Editing a nanobody against a bacterial acyl carrier protein

The target, a bacterial acyl carrier protein: MNSMHAEIRSFVVTNFLFGDTSRAPGDADSLLATGVVDSTGVLELVEFLEGDLGVPVADHETVPANLDSIDNIARFVDKKRAGVSA

The starting nanobody: QVKLEESGGGSVQAGGSLRLSCAASGHTSSIIKMGWFRQVPGKEREGVARIRISDGSTWYADSVRDRFTISQDNAKNTVYLQMNSLKLEDTAIYYCTLVARIPGRPASGEVVWGQGTQVTVSS

This is the structural model for those sequences.
């Protein structure tokens, strides 16, 4: 079981869904298209990555390919920790 | 710890208005956002509205957009849900919820739910 996915999933459900697991997105589901994350929620995602996970996020990295699903966020974290710019 | 108390529910005729209040107490500086959910018994809960305390940013479900307004009074640590043009389908138990910051975690939070207040809309 990938603990990074579990931690990201927990943040998404708690922070954006107020703990409502019945609406939890699948790991590949678009967070923006499903309405789980609204336009202001990207800032909260960045705060989580930088503050809780210790992953610096540059302005140009705040794009859907990095942030629009739990899978994308986990892959982005893995790349940043391996020293690869996303 | 943060606690919350809901008020303002009741009965109203279709087309009428109600205002719900949710007052927070305790460690209120830890509150990140507050919101409202509703549930018709036997159905899934649905989000209604939420507000981020730091900047007042709001979100609304499509079913209530332009009829409901969420607002905050930071001096009283209270959020309000103004419900206008009420319809029969708005009948539900309305729950205040909030996310409060976990000590030691810059962004992660924990959820607190109210006990719920009944809103009944009749013809």
């Amino acid at each position: 079981m990938n603990s990074m996915h579990a931690e990201i999933r927990s943040f998404v459900v708690t922070n954006f869904l107020f703990g409502d697991t019945s609406r939890a997105p699948g790991d590949a589901d678009s967070l923006l298209a499903t309405g789980v994350v609204d336009s202001t929620g990207v800032l909260e995602l960045v705060e989580f990555l930088e503050g809780d996970l210790g992953v610096p996020v540059a302005d140009h990295e705040t794009v859907p390919a990095n942030l629009d699903s739990i899978d994308n966020i986990a892959r982005f974290v893995d790349k940043k920790r391996a020293g690869v710019s996303a | 710890q943060v606690k919350l108390e809901e008020s303002g529910g009741g009965s109203v005729q279709a087309g009428g208005s109600l205002r719900l209040s949710c007052a927070a107490s305790g460690h209120t500086s830890s509150i990140i956002k507050m919101g409202w959910f509703r549930q018709v018994p036997g159905k899934e809960r649905e989000g209604v509205a939420r507000i981020r305390i730091s900047d007042g940013s709001t979100w609304y479900a499509d079913s209530v957009r332009d009829r409901f307004t969420i607002s905050q009074d930071n001096a009283k640590n209270t959020v309000y849900l103004q419900m206008n043009s009420l319809k029969l389908e708005d009948t539900a138990i309305y729950y205040c919820t909030l996310v409060a910051r976990i000590p030691g975690r810059p962004a992660s939070g924990e959820v607190v739910w109210g006990q719920g207040t009944q809103v009944t809309v009749s013809s």

The site combines helical residues of the target, including Phe11, Thr14, Asn15, Glu44, Glu47, Phe48 and Asp52, with loop residues such as Phe18, Asp38 and Thr40. The nanobody meets it with all three binding loops (CDR1, CDR2 and CDR3) and a little of its framework. Residues are numbered sequentially along each chain, without an antibody numbering scheme.

Each step makes one swap in the nanobody and compares it with the baseline, the best design up to that point. Every structure and outcome here is a model's prediction of the interface, and none comes from an experiment.

1. What does S57I do in CDR2? Predicted affinity stays about level. Ser57 only grazes the target's Thr40, whereas isoleucine packs against it, and over in CDR3 Pro106 loses its packing on the target's Asp52. The extra hydrophobic contact brings no net benefit, so the starting design remains the baseline.

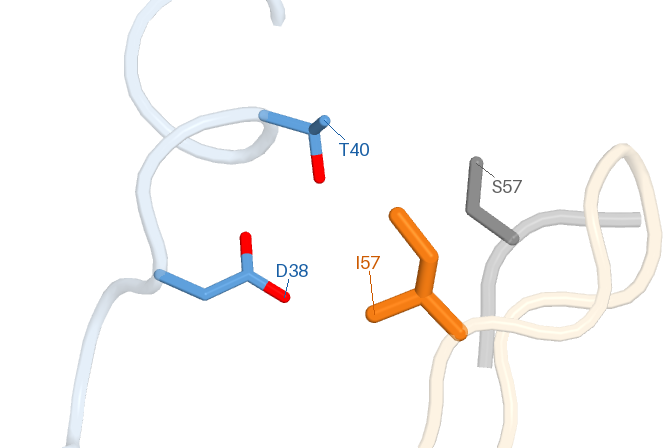
S57I beside the target's Asp38 and Thr40, with the old side chain in gray, the new one in orange and target residues in blue. Dashes in these pictures mark polar contacts in a single prediction; the discussion ignores those that don't recur across predictions.

2. What happens when E110D shortens an acidic side chain in CDR3? The prediction is essentially unchanged. Glutamate and aspartate both just brush the target's Thr14, which suggests that this side chain has little part in the interface. The nanobody's Lys33 stops packing on the target's Asn15, with no evident cost. Glu110 stays.

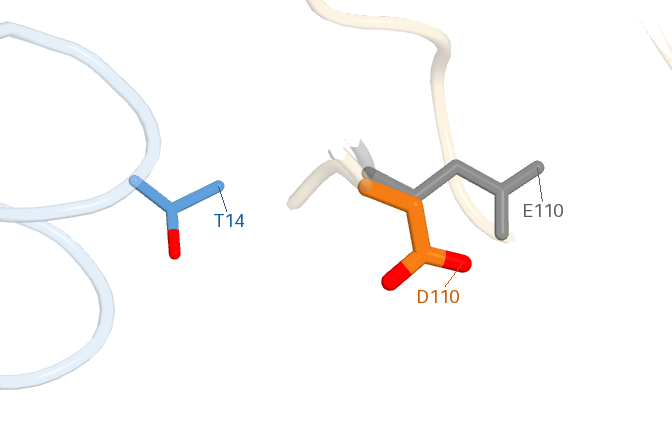
E110D and the target's Thr14.

3. How does R105L, which removes a positive charge from CDR3, compare? It ties with the baseline in the prediction. Arg105 forms salt bridges with the target's Glu7 and Asp52, while leucine keeps only the packing on Asp52. Meanwhile the nanobody's Val99 and the backbone of Ala107 pick up contacts with the target's Asn15. Either these offset the loss or the salt bridges contribute little. The swap is not kept.

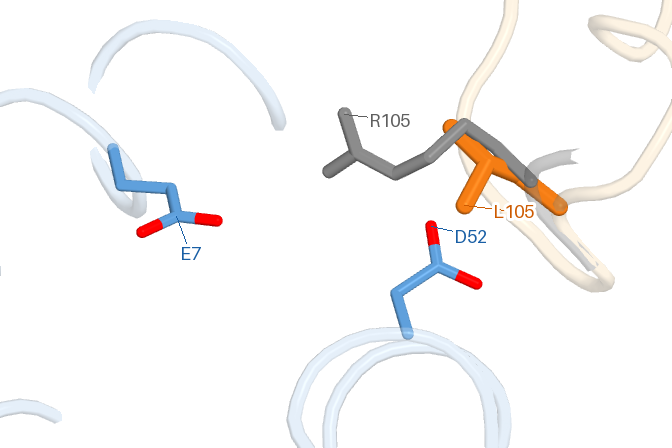
R105L with the target's Glu7 and Asp52.

4. What about P106K, one position along? Predicted affinity rises. Pro106 packs on the target's Gly51 and Asp52; lysine still packs on Gly51 and now makes a backbone hydrogen bond to Asp52. The loop also engages the target's Asn15, through packing by Val99 and hydrogen bonds from the backbones of Ala107 and Gly109. Proline has no backbone NH and restricts a loop's shape, so the gain may owe more to a freed backbone than to lysine's charge, which forms no salt bridge. P106K enters the baseline.

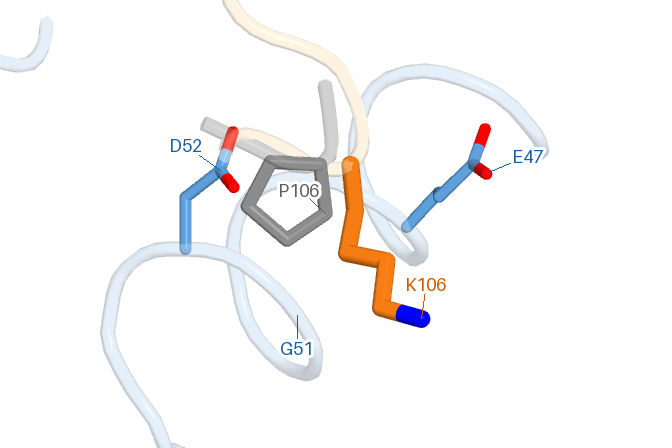
P106K alongside the target's Glu47, Gly51 and Asp52.

5. How does S108N fare in the same loop? It comes out behind in the prediction. Ser108 hydrogen bonds to the target's Asp52 through both backbone and side chain. Asparagine keeps the backbone bond, but its side chain instead bonds to the target's Asn15 and packs on Phe11 and Phe48. The nanobody's Ala107 loses its own bond to Asn15. The small hydroxyl seems a better fit than an amide that reaches more neighbors, and Ser108 stays.

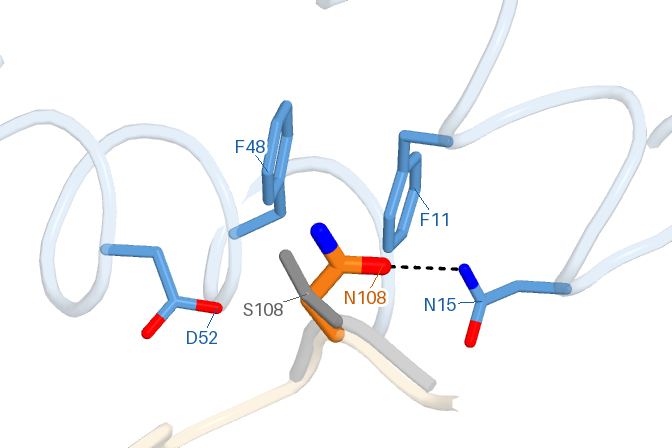
S108N among the target's Phe11, Asn15, Phe48 and Asp52.

6. What is the effect of V99A, near the start of CDR3? Predicted affinity falls sharply. Val99 packs on the target's Asn15 and Phe18, whereas alanine hardly reaches Phe18. The backbone bonds from the nanobody's Ala107 and Gly109 to Asn15 vanish too, and new packing by its Trp113 on Phe18 does not compensate. Valine may both fill space and support the rest of the loop, so it is retained.

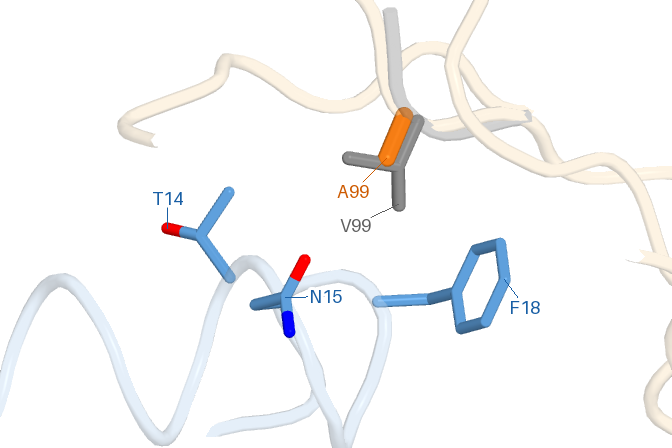
V99A with the target's Thr14, Asn15 and Phe18.

7. And V99F, which puts a large ring there? This design also lands far behind in the prediction. Phenylalanine keeps valine's packing on the target's Asn15 and Phe18 and adds Thr14, yet Ala107 and Gly109 again lose their backbone bonds to Asn15. The ring plausibly takes up room that the loop needs. The baseline is unchanged.

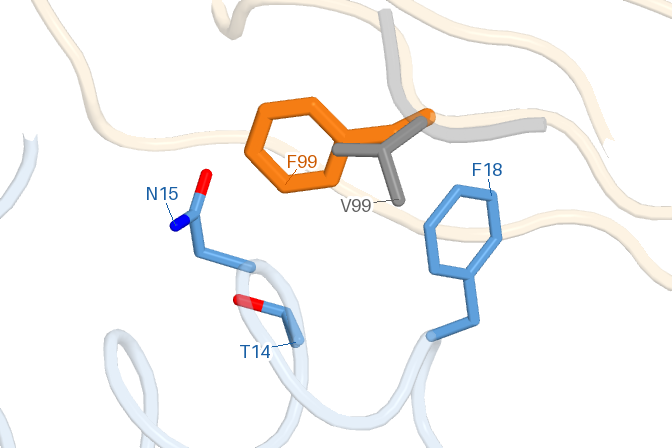
V99F against the target's Thr14, Asn15 and Phe18.

8. What does V99T, a polar residue of nearly valine's shape, do? Predicted affinity again falls a long way. Threonine packs on the target's Phe18 but no longer on Asn15, and the nanobody's Lys33 loses contact with Phe18. The loop's backbone bonds survive this time, so their loss cannot be the whole story at this position. A hydroxyl in place of a methyl probably suits the surroundings of the Phe18 ring poorly. Val99 stays.

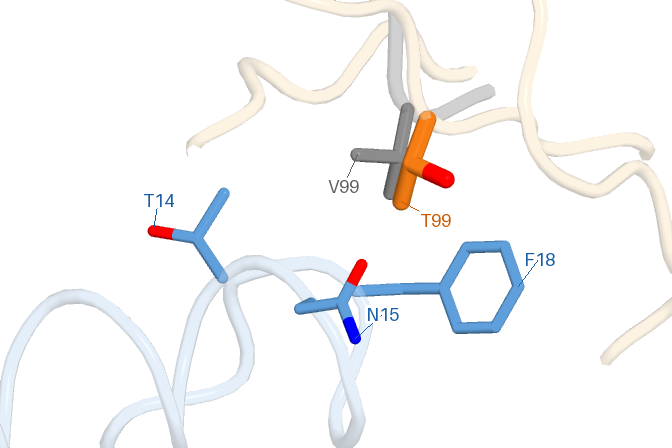
V99T near the target's Thr14, Asn15 and Phe18.

9. How does K33R, one basic residue for another in CDR1, turn out? It comes out ahead in the prediction. Like lysine, arginine forms a salt bridge with the target's Glu44, hydrogen bonds to the backbone of Asn15 and packs on Phe18, but it also packs on Phe16. Elsewhere, the nanobody's Arg50 gains a bond to the backbone of the target's Gly35, while Arg105 loses its salt bridge to Glu7. Arginine's broad, flat tip appears well suited to a spot that mixes aromatic rings with an acid. The baseline now carries K33R and P106K.

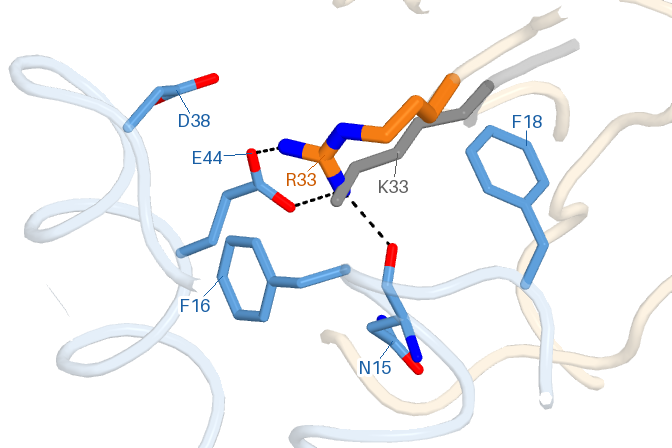
K33R with the target's Asn15, Phe16, Phe18, Asp38 and Glu44.

10. What comes of V99M, with its flexible hydrophobic side chain? The design falls far behind in the prediction. Methionine packs on the target's Asn15 and Phe18 just as valine does, but the nanobody's Arg105 lets go of Asp52 and Ala107 loses its bond to Asn15. Its Trp59 gains packing on the target's Gly35, which is not enough. Taken together, the variants suggest that position 99 needs both valine's compact shape and its nonpolar surface. The swap is dropped.

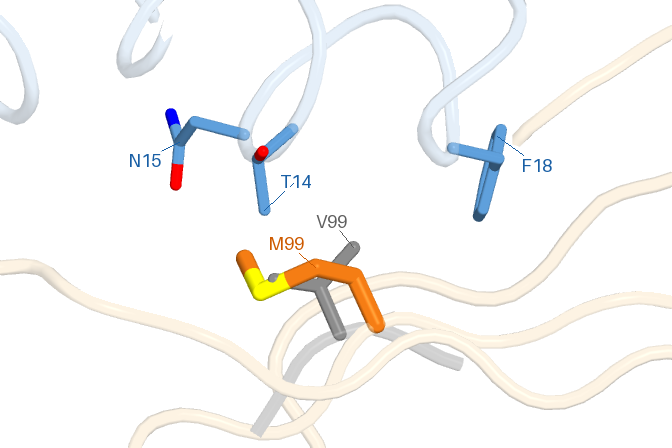
V99M beside the target's Thr14, Asn15 and Phe18.

11. What happens with G35R, at the end of the nanobody's CDR1? Predicted affinity falls steeply. The nanobody's Gly35 sits at the edge of contact with the target's Phe18, and with arginine there the model cannot place the binder with confidence. That leaves no new contacts to interpret, though a long, charged side chain may crowd the space that Phe18 occupies. The glycine is kept.

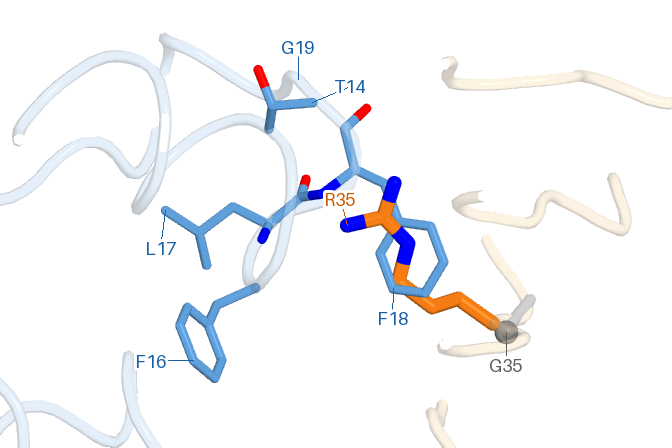
G35R, laid onto the earlier design's pose, with the target's Thr14, Phe16, Leu17, Phe18 and Gly19.

12. How does T97Y, at the base of CDR3, compare? It comes out behind in the prediction. Both threonine and tyrosine pack on the target's Phe18, but with tyrosine the nanobody's Arg33 and Arg50 lose that ring, and Phe37 loses the target's Asp20. The nanobody's Arg45 picks up Phe18, a salt bridge to Asp20 and a backbone bond to the target's Arg23. The larger residue seems to shift this target loop into a less favorable seat, so Thr97 remains.

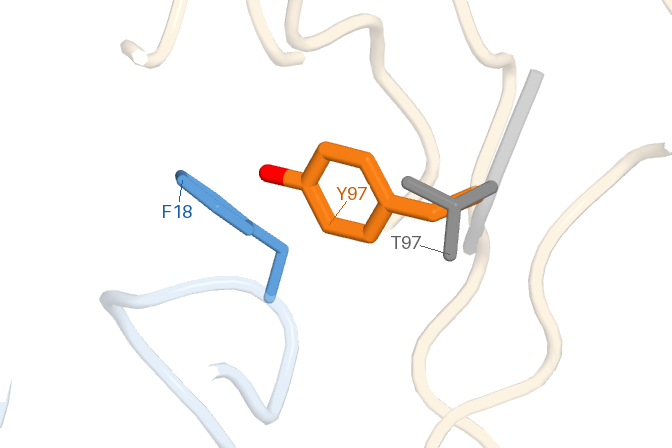
T97Y and the target's Phe18.

13. What does R52S do in CDR2? Predicted affinity holds roughly steady. In the baseline, the nanobody's Arg52 forms salt bridges with the target's Asp38 and Glu44, hydrogen bonds to Thr40 and packs on Thr40 and Glu44. Serine offers only a hydrogen bond to Asp38. The contacts do not explain why giving up so much costs so little. With no gain, Arg52 stays.

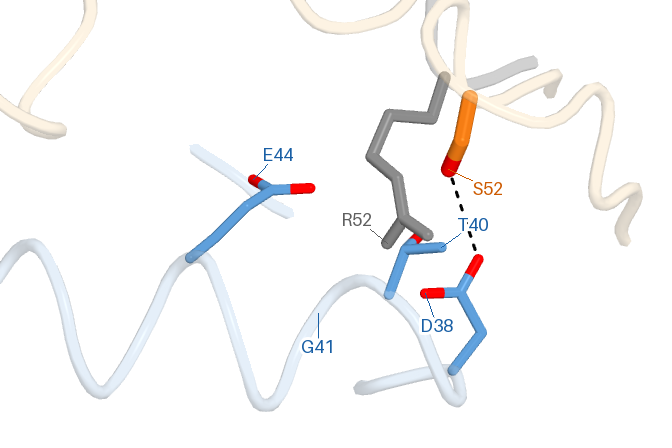
R52S with the target's Asp38, Thr40, Gly41 and Glu44.

14. What if R33Y puts an aromatic residue in CDR1? The result trails the baseline by a wide margin in the prediction. Tyrosine keeps the bond to the target's Asn15 backbone and the packing on Phe18, but loses Phe16 and the Glu44 salt bridge. The nanobody's Arg50 and Arg52 give up hydrogen bonds, Val99 shifts from the target's Asn15 to Thr14, and Arg105 regains Glu7. Since lysine and arginine both pair with Glu44, the missing charge is a likely cause. Arg33 is retained.

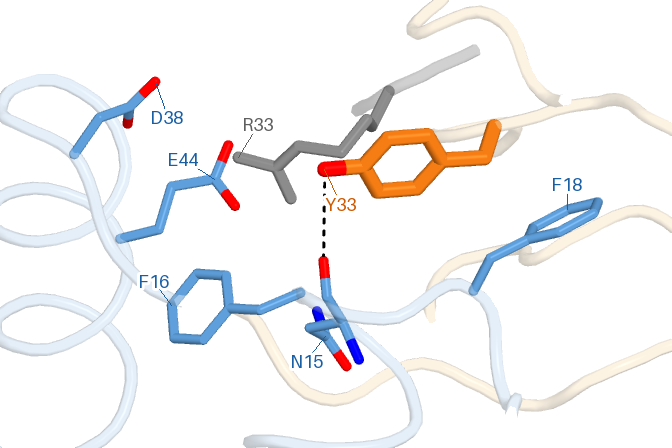
R33Y among the target's Asn15, Phe16, Phe18, Asp38 and Glu44.

15. How does D55Y play out in CDR2? The prediction hardly moves. Asp55 only skims the target's Thr40, and tyrosine finds no lasting contact. The nanobody's Ser57 gains a hydrogen bond to the target's Asp38, while Arg52 loses its packing on Thr40 and a bond to it. This edge of the interface appears tolerant, and the baseline stands.

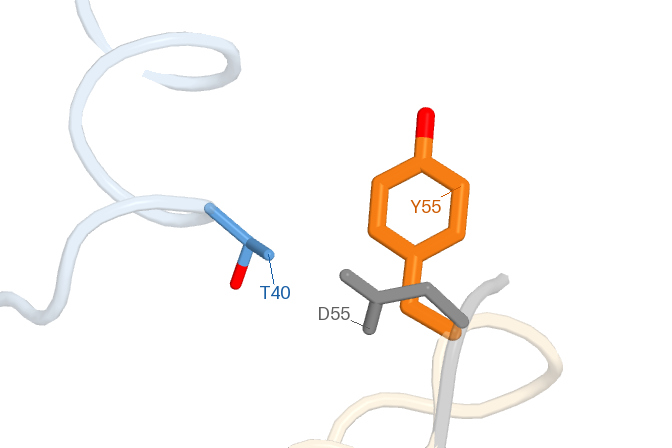
D55Y near the target's Thr40.

16. What does L98I change in CDR3? The two designs are about even in the prediction. Leucine and isoleucine each make only glancing contact with the target's Phe18, so moving the branch point probably matters little. The nanobody's Arg33 gains packing on Asn15, and Arg50 loses its bond to the target's Gly35. Leu98 stays.

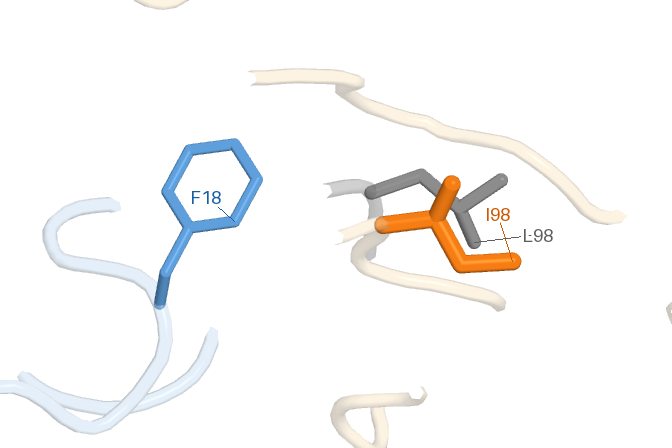
L98I and the target's Phe18.

17. How does A107Y fare, further along CDR3? Predicted affinity falls heavily. Ala107 packs on the target's Phe11, Glu47 and Phe48, with backbone bonds to Asn15 and Asp52. Tyrosine keeps those bonds but loses Phe11 and spreads onto Gly51 and Asp52, while the nanobody's Lys106 loses Gly51. New contacts from Arg50 to the target's Phe16 backbone and from Arg105 to Glu7 do not make up the difference. The recess between the helices probably fits a methyl better than a ring, and alanine is kept.

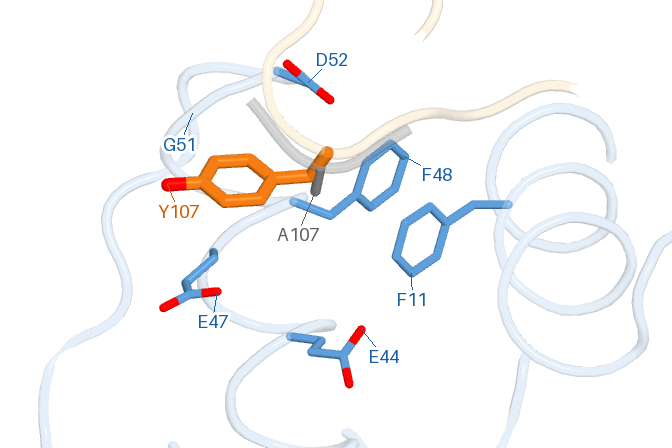
A107Y with the target's Phe11, Glu44, Glu47, Phe48, Gly51 and Asp52.

18. What does G35F do in the nanobody's CDR1? It comes out far behind in the prediction. Glycine lies just within reach of the target's Phe18, and phenylalanine, like arginine before it, yields no reliable pose. With a charged and an aromatic residue faring alike, bulk is the likely problem, although no contacts are available to confirm it. The glycine stays.

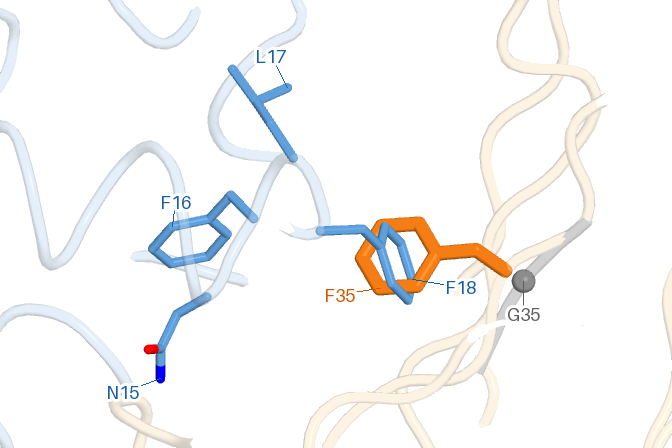
G35F, laid onto the earlier design's pose, with the target's Asn15, Phe16, Leu17 and Phe18.

The best design overall is the one from step 9, carrying P106K and K33R. It comes out far ahead of the starting nanobody in the prediction, and its interface is modelled with confidence.

Its sequence: QVKLEESGGGSVQAGGSLRLSCAASGHTSSIIRMGWFRQVPGKEREGVARIRISDGSTWYADSVRDRFTISQDNAKNTVYLQMNSLKLEDTAIYYCTLVARIPGRKASGEVVWGQGTQVTVSS

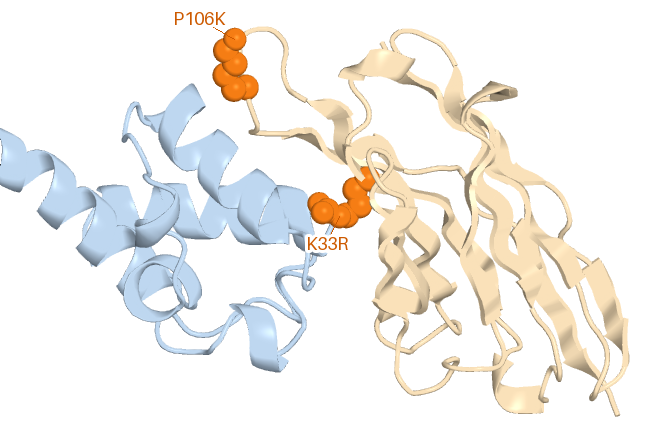
The final complex, with the target in pale blue, the nanobody in pale orange and the side chains changed by K33R and P106K as orange spheres.

So what does this target want from a binder? The predictions favor a close fit around its Phe18, supplied by the nanobody's Arg33, Phe37, Arg50, Thr97, Val99 and Val111. Position 99 does best with valine, ahead of smaller, larger and more polar alternatives. Position 97 prefers threonine to tyrosine, and the nanobody's position 35 is best left as glycine. At position 33 they favor a positive charge that reaches the target's Glu44, especially arginine, which also packs on Phe16.

Along the target's helices, the predictions favor a CDR3 whose backbone can hydrogen bond to Asn15 and Asp52. That means lysine over proline at position 106, a small alanine at 107 against the target's Phe11 and Phe48, and serine at 108 to bond with Asp52. The nanobody's positions 52, 55, 57, 98, 105 and 110 tolerate the swaps tried, even where salt bridges are lost. The main things to avoid are extra bulk at positions 35, 97, 99 and 107 and an uncharged ring at 33, since a larger side chain can touch more of this target and still lower predicted affinity.